# Nanobody substitutions against an SCP2 domain-containing protein

The target is an SCP2 domain-containing protein from Rhodobacterales.

Target sequence: MSTTLQDIADRVAPVLATSTNEKSLKIDCGADGIMVLDRQEVAMEDRPAECTIKISLENLKKLLKGQLNPMTGVMMGKMKVSGNPSAAMELAKFLK

Starting nanobody, numbered sequentially along the chain: EVQLVESGGGLVQAGGSLRLFCAASGFTVSDDAMSWLRQAPGKRREWVALINPYGLTDYADSVKDRFTISRDNAKNTVSLQMNSLKPEDTAIYFCARLAYITDGGTLYLKVYWGQGTQVTVSS

The two are predicted to dock like this:
Amino acid sequence: MSTTLQDIADRVAPVLATSTNEKSLKIDCGADGIMVLDRQEVAMEDRPAECTIKISLENLKKLLKGQLNPMTGVMMGKMKVSGNPSAAMELAKFLK
Amino acid sequence: EVQLVESGGGLVQAGGSLRLFCAASGFTVSDDAMSWLRQAPGKRREWVALINPYGLTDYADSVKDRFTISRDNAKNTVSLQMNSLKPEDTAIYFCARLAYITDGGTLYLKVYWGQGTQVTVSS
Repeated sequence: MSTTLQDIADRVAPVLATSTNEKSLKIDCGADGIMVLDRQEVAMEDRPAECTIKISLENLKKLLKGQLNPMTGVMMGKMKVSGNPSAAMELAKFLK
Repeated sequence: EVQLVESGGGLVQAGGSLRLFCAASGFTVSDDAMSWLRQAPGKRREWVALINPYGLTDYADSVKDRFTISRDNAKNTVSLQMNSLKPEDTAIYFCARLAYITDGGTLYLKVYWGQGTQVTVSS
């Protein structure tokens, strides 16, 4: 069974729940789903967020393993970042 | 009523082993993702291990190859086998249930916690 977006959310939610985070981040994996980290909550449906990362699930997995450089990924069109990118930088620690 | 009760904590020498148990009631452990987290004094609660409904397991890098999460569906329990324990493993260990709920038309991941069990690893 390969890792799903829900598996990633399951790992993040308990850590986020105990944090003092004030930011919001949407990770949009298209047909594989949408995950929104908003303050201490994780939602698995499309909601507004300060920053949106549009990325395939496979490229998201590479990004979290350090196998995809964020700057190169944007330049090569493997991910698209919109909104306030500081939210992505602050919330990246909960994603590893 | 959902309840999670951890047990099996205690004092152990470095290099030793300990097995933690999480007894669940009010839900079936195989229906949801279950996780272990830990909190050392003065630190944030950190993720340790996860088992999803399909049996996929994952571990924090700091415990990989030393800790094993497992599930006993007949007893409705989740356990954490901890081998090669180090002083930095000293913490309160929490069992968590990761349940999907709908609130206001939005699907949220809700976290249910146990009370925790203390693990102390002496040098």

Every structure and every change in binding here comes from prediction, not measurement.

## Design 1

Q: How would you characterise the impact of the binder substitutions Asn52 to Tyr and Leu56 to Val on the bound state?

A: It is predicted to be greatly destabilised, so the starting nanobody remains the best design so far. In CDR2, Asn52 hydrogen-bonds to target Asp7, while Leu56 only grazes target Met1 and Asp7. The variant cannot be placed reliably, and this comparison cannot apportion the blame.

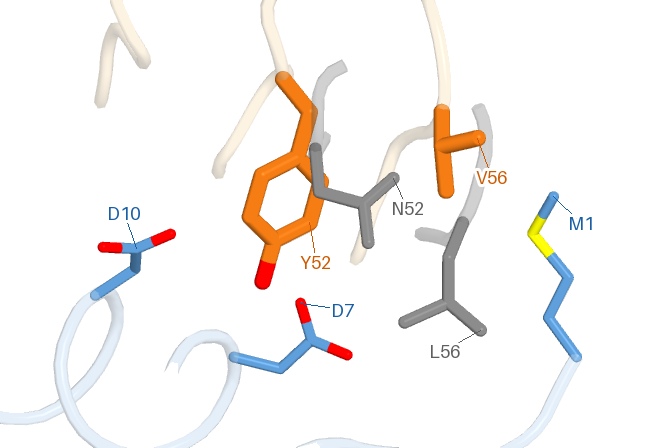
Asn52 to Tyr and Leu56 to Val, with old side chains gray, new ones orange, and target Met1, Asp7 and Asp10 blue. Throughout, dashed lines are the polar contacts of just the one model drawn; only those that persist from model to model count as bonds in the text.

## Design 2

Q: Is Val111 to Ala a gain or a loss for binding, in your view?

A: Seemingly a large loss, by prediction. Val111 in CDR3 rests against Ala13 and Pro14 on a target helix. Alanine yields no dependable pose, perhaps because its methyl group covers too little of that nonpolar patch.

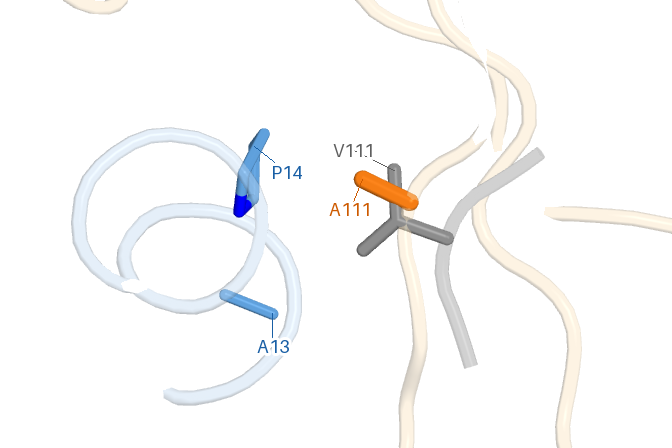
Val111 to Ala, with target Ala13 and Pro14.

## Design 3

Q: Does Leu109 to Phe disrupt the binder's association with the target?

A: Yes, predicted association is severely disrupted. Leu109 in CDR3 nestles among target Ala9, Asp10 and Ala13, and its backbone hydrogen-bonds to that of target Val42. With phenylalanine the placement is uncertain. The rigid ring may be too bulky for this spot between helix and strand.

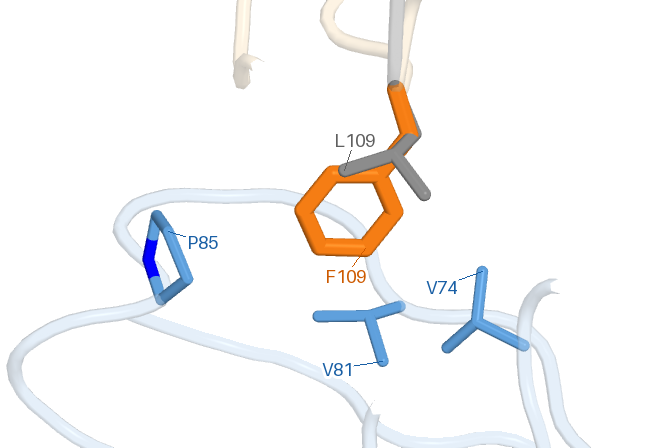
Leu109 to Phe, with the old binder laid onto the new pose, and target Val74, Val81 and Pro85.

## Design 4

Q: How do Thr106 to Gln and Tyr108 to Pro together affect the bound state?

A: The modelled bound state is strongly destabilised. In CDR3, Thr106 skims target Ala43, Glu45 and Arg47, while Tyr108 lies against target Glu41, Ala43 and Arg47 and hydrogen-bonds to that arginine. No trustworthy pose emerges for the pair. Proline could distort the neighbouring backbone pairing with the target, but the glutamine may also be responsible.

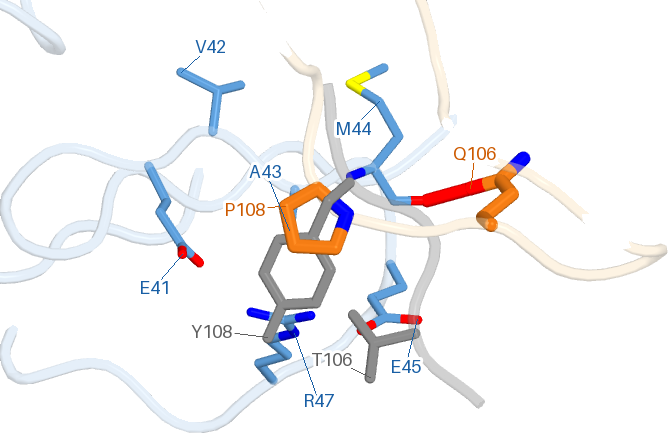
Thr106 to Gln and Tyr108 to Pro, with target Glu41 through Glu45 and Arg47.

## Design 5

Q: Would you call Tyr54 to Leu a gain or a loss for binding?

A: A large predicted loss. Tyr54 in CDR2 merely brushes target Met1, yet the leucine variant has no convincing placement. So faint a contact does not explain the result.

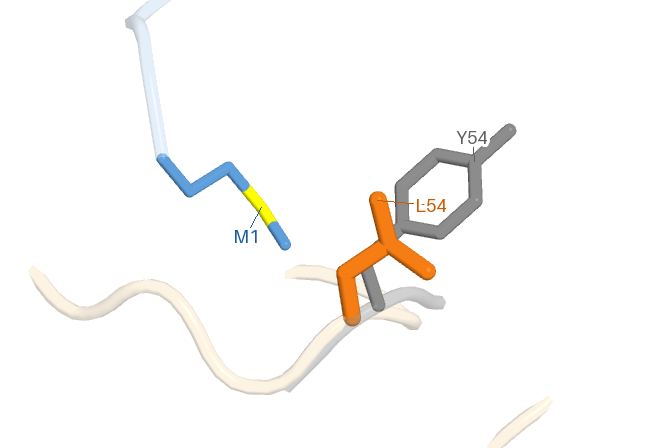
Tyr54 to Leu, with target Met1.

## Design 6

Q: Does Leu98 to Tyr disrupt association with the target?

A: Yes, computed association is badly disrupted. Leu98 in CDR3 sits against target Asp10 and Pro14. Tyrosine leaves the pose in doubt, possibly because its ring needs more room than the helix face allows.

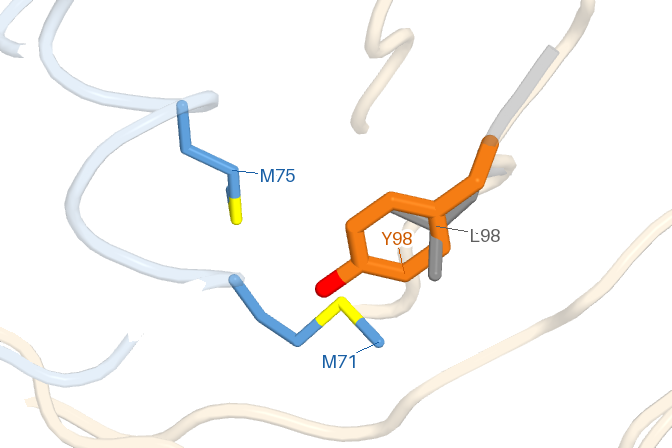
Leu98 to Tyr, with the old binder overlaid on the new pose, and target Met71 and Met75.

## Design 7

Q: How would you characterise the impact of Tyr108 to Ile on the bound state?

A: It is predicted to be essentially unaltered, and the substitution is not carried forward. Isoleucine keeps the contact with target Glu41 but gives up those with Ala43 and Arg47, including the hydrogen bond. Tyrosine's ring and hydroxyl therefore seem dispensable here.

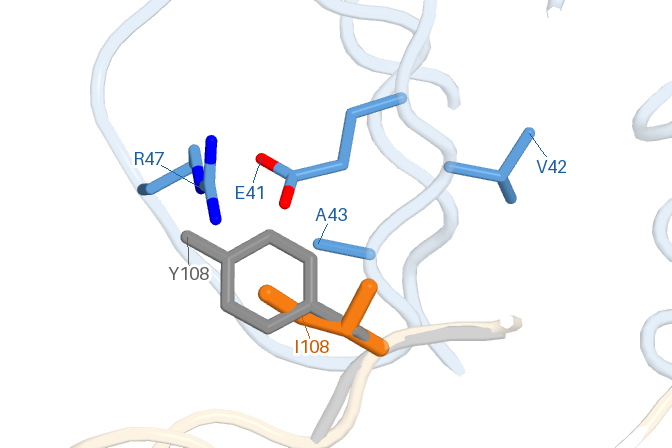
Tyr108 to Ile, with target Glu41, Val42, Ala43 and Arg47.

## Design 8

Q: Would you kindly tell me whether Asn52 to Leu is a gain or a loss for binding?

A: Seemingly a heavy loss in predicted binding. Leucine is close to asparagine in size but lacks the amide that hydrogen-bonds to target Asp7, and the variant has no reliable pose. Losing that bond may explain this result and contribute to the one in design 1.

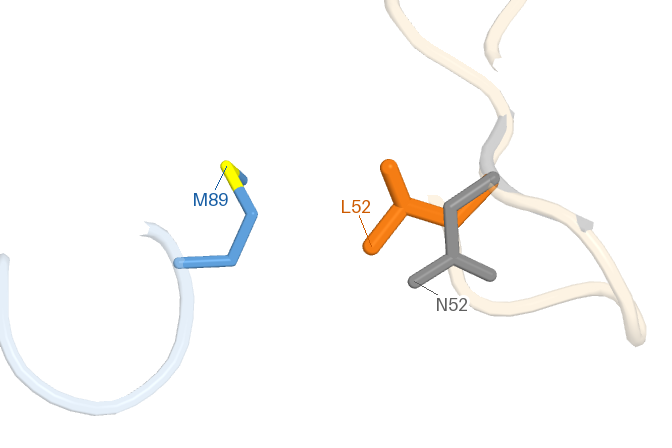
Asn52 to Leu, with the old binder superimposed on the new pose, and target Met89.

## Design 9

Q: Does Leu109 to Asn disrupt the binder's association with the target?

A: Yes, modelled association suffers greatly. The new pose is uncertain, but a polar amide is probably a poor partner for target Ala9 and Ala13, which leucine covers. Taken with phenylalanine, this suggests that both shape and nonpolar character matter.

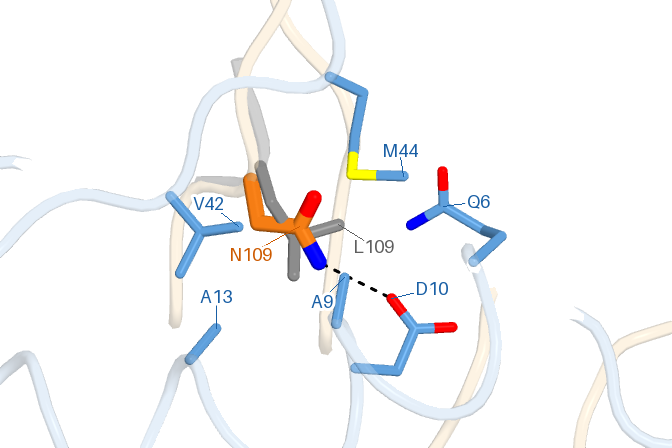
Leu109 to Asn, with target Gln6, Ala9, Asp10, Ala13, Val42 and Met44.

## Design 10

Q: What does Leu98 to Phe do to the bound state?

A: It is predicted to be sharply destabilised. Leucine's fit against target Asp10 and Pro14 gives way to an unreliable placement. Phenylalanine lacks tyrosine's hydroxyl and also fares badly, which points to the bulk of the ring.

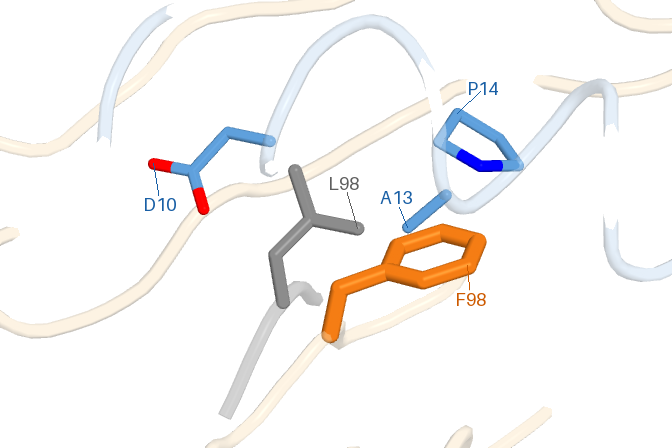
Leu98 to Phe, with target Asp10, Ala13 and Pro14.

## Design 11

Q: Is Tyr54 to Phe a gain or a loss for binding, in your view?

A: A predicted loss, though milder than with leucine. Phenylalanine grazes target Met1 just as tyrosine does, so the contacts do not reveal why removing the hydroxyl matters.

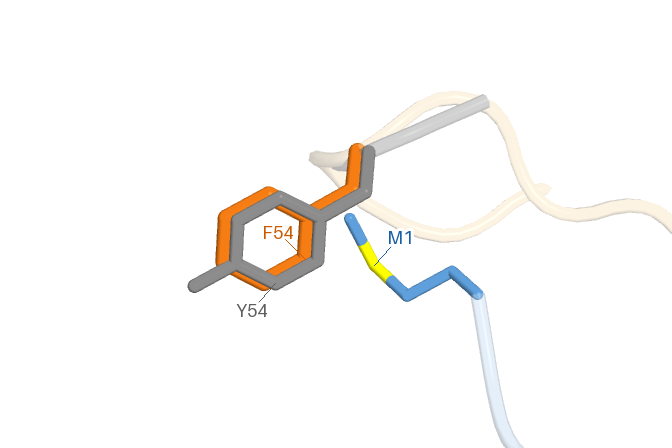
Tyr54 to Phe, with target Met1.

## Design 12

Q: Does Thr106 to Asn disrupt association with the target?

A: Yes, predicted association is severely disrupted. Threonine only lightly meets target Ala43, Glu45 and Arg47, yet asparagine leaves no credible pose. A small hydroxyl side chain may suit this site better than a longer amide, which would also fit the glutamine in design 4.

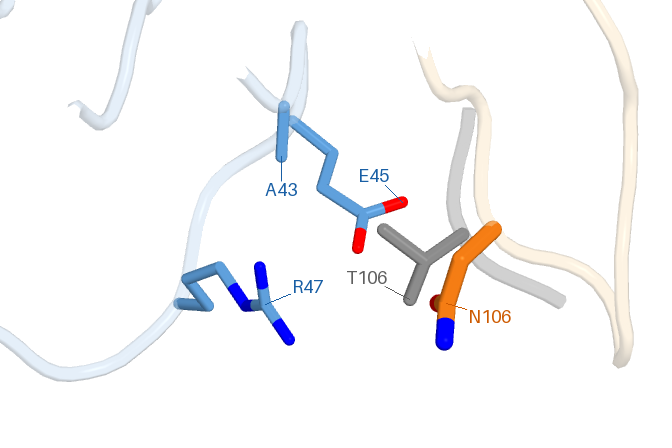
Thr106 to Asn, with target Ala43, Glu45 and Arg47.

## Design 13

Q: How would you describe the effect of Tyr54 to Asp on the bound state?

A: The computed bound state is destabilised. The pose is too uncertain to say what becomes of the glancing contact with target Met1. Charged aspartate costs less than leucine, so hydrophobicity alone cannot account for the preference for tyrosine.

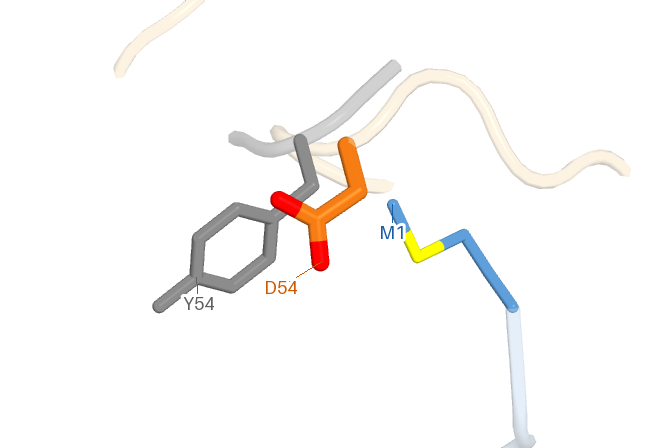
Tyr54 to Asp, with target Met1.

## Design 14

Q: Would you judge Leu98 to Lys a gain or a loss for binding?

A: A large predicted loss, leaving the starting nanobody as the best design so far. Lysine could in principle pair with target Asp10, but no dependable pose supports that. Its long, charged side chain probably fits poorly where leucine meets target Pro14.

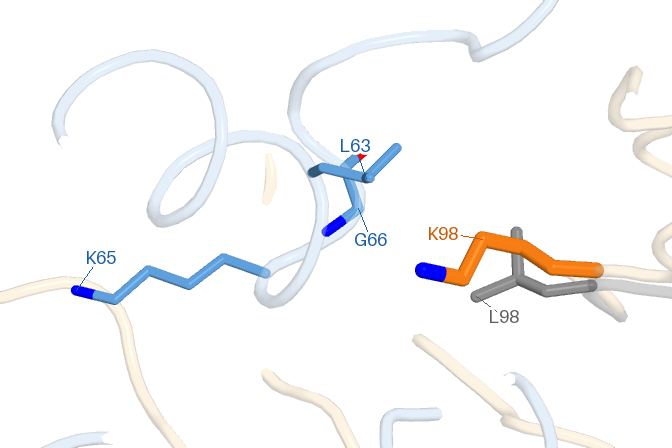
Leu98 to Lys, with the old binder laid onto the new pose, and target Leu63, Lys65 and Gly66.

## Design 15

Q: Does Tyr100 to Arg disrupt the binder's association with the target?

A: No, predicted association is strongly promoted, and this becomes the best design so far. Tyr100 in CDR3 lies against target Gln6 and Met44 and hydrogen-bonds to Asp10. Arginine trades these contacts for a hydrogen bond to Gln6. Elsewhere, binder Leu50 gains packing against target Arg11, and binder Leu109 against target Val42.

The flexible side chain may let the surrounding interface settle more closely. Its positive charge may also suit this acidic neighbourhood, although no salt bridge is modelled.

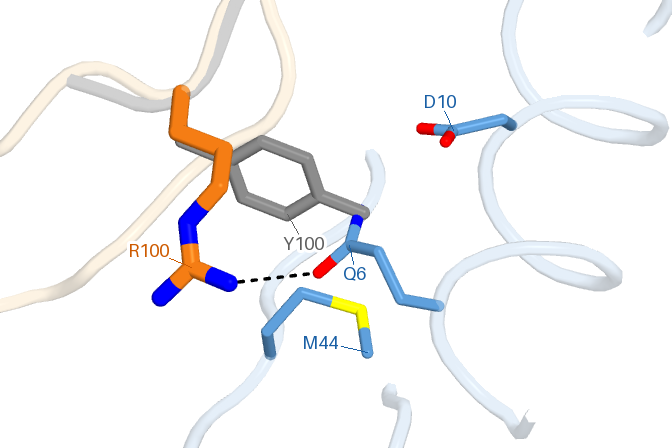
Tyr100 to Arg, with target Gln6, Asp10 and Met44.

## Design 16

Q: With binder Arg100 in place, how would you characterise the impact of Leu98 to Val on the bound state?

A: It is predicted to be stabilised, and Val98 joins Arg100 in the best design so far. Valine touches target Asp10 and Pro14 as leucine does, so the gain involves no new partner. Since the larger tyrosine, phenylalanine and lysine all fare badly, albeit alongside Tyr100, a plausible inference is that this tight space favours a compact side chain.

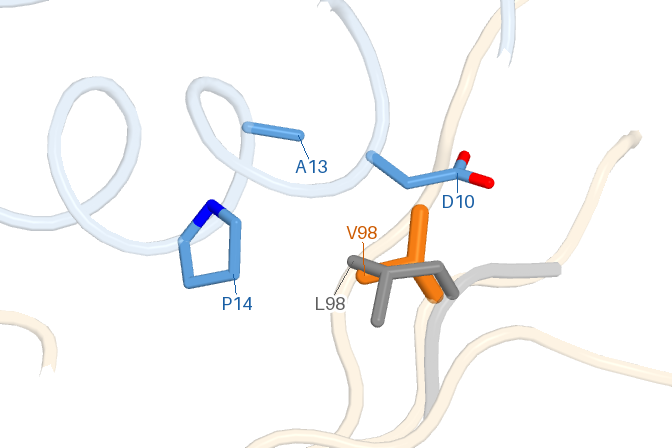
Leu98 to Val, with target Asp10, Ala13 and Pro14.

## Design 17

Q: Added to that design, are Thr106 to Ser and Leu107 to Lys a gain or a loss for binding?

A: Seemingly a gain, by prediction, and both are kept. Where threonine makes only glancing contact, Ser106 hydrogen-bonds to Glu45 and Arg47 in a target loop. Its CDR3 neighbour Lys107 retains leucine's packing and backbone pairing with target Met44, and replaces packing against Glu45 with a backbone hydrogen bond.

Serine, lacking threonine's methyl group, may orient its hydroxyl more freely, and lysine may suit the nearby negative charge. Neither substitution is tested alone, so the credit belongs to the pair.

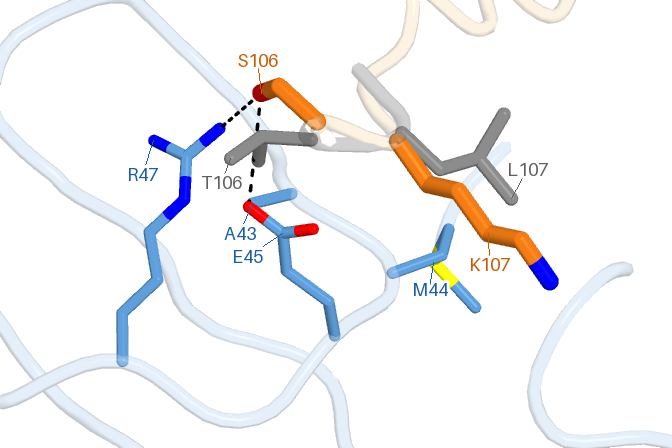
Thr106 to Ser and Leu107 to Lys, with target Ala43, Met44, Glu45 and Arg47.

## What this target wants from a binder

The best design overall carries Leu98 to Val, Tyr100 to Arg, Thr106 to Ser and Leu107 to Lys, all in CDR3. It is predicted to bind far better than the start, with a confidently modelled interface.

Final sequence: EVQLVESGGGLVQAGGSLRLFCAASGFTVSDDAMSWLRQAPGKRREWVALINPYGLTDYADSVKDRFTISRDNAKNTVSLQMNSLKPEDTAIYFCARVARITDGGSKYLKVYWGQGTQVTVSS

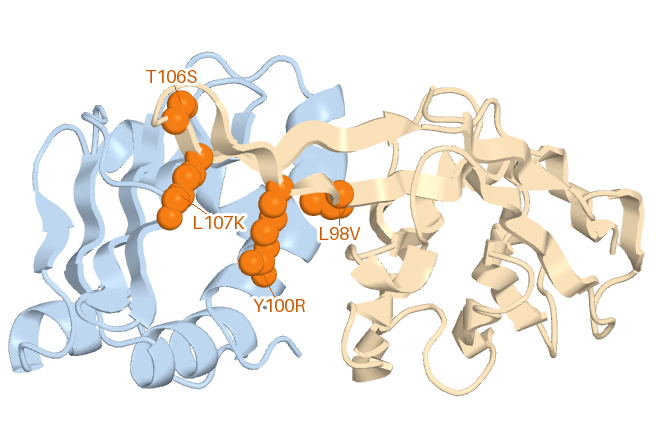
The whole final complex, with the target pale blue, the binder pale orange, and side chains that differ from the start as orange spheres.

The predictions favour close nonpolar packing along the target helix from Ala9 to Thr18. In the binder, that means compact valine at 98, leucine at 109 and valine rather than alanine at 111. Framework Leu37, Trp47 and Trp113 also line this helix, though they are not varied.

Around that core, the predictions favour polar binder side chains: Asn52 bonding to target Asp7, Arg100 resting against target Gln6, and Ser106, together with Lys107, at the target loop bearing Glu45 and Arg47. The backbones of binder residues 107 and 109 pair with target Met44 and Val42. Between them, position 108 accepts tyrosine or isoleucine, while proline is suspect.

In the binder, the predictions argue against rings or lysine at 98, phenylalanine or asparagine at 109, leucine at 52 and asparagine at 106. They also favour keeping Tyr54, a reminder that a residue with little visible contact can still be costly to replace.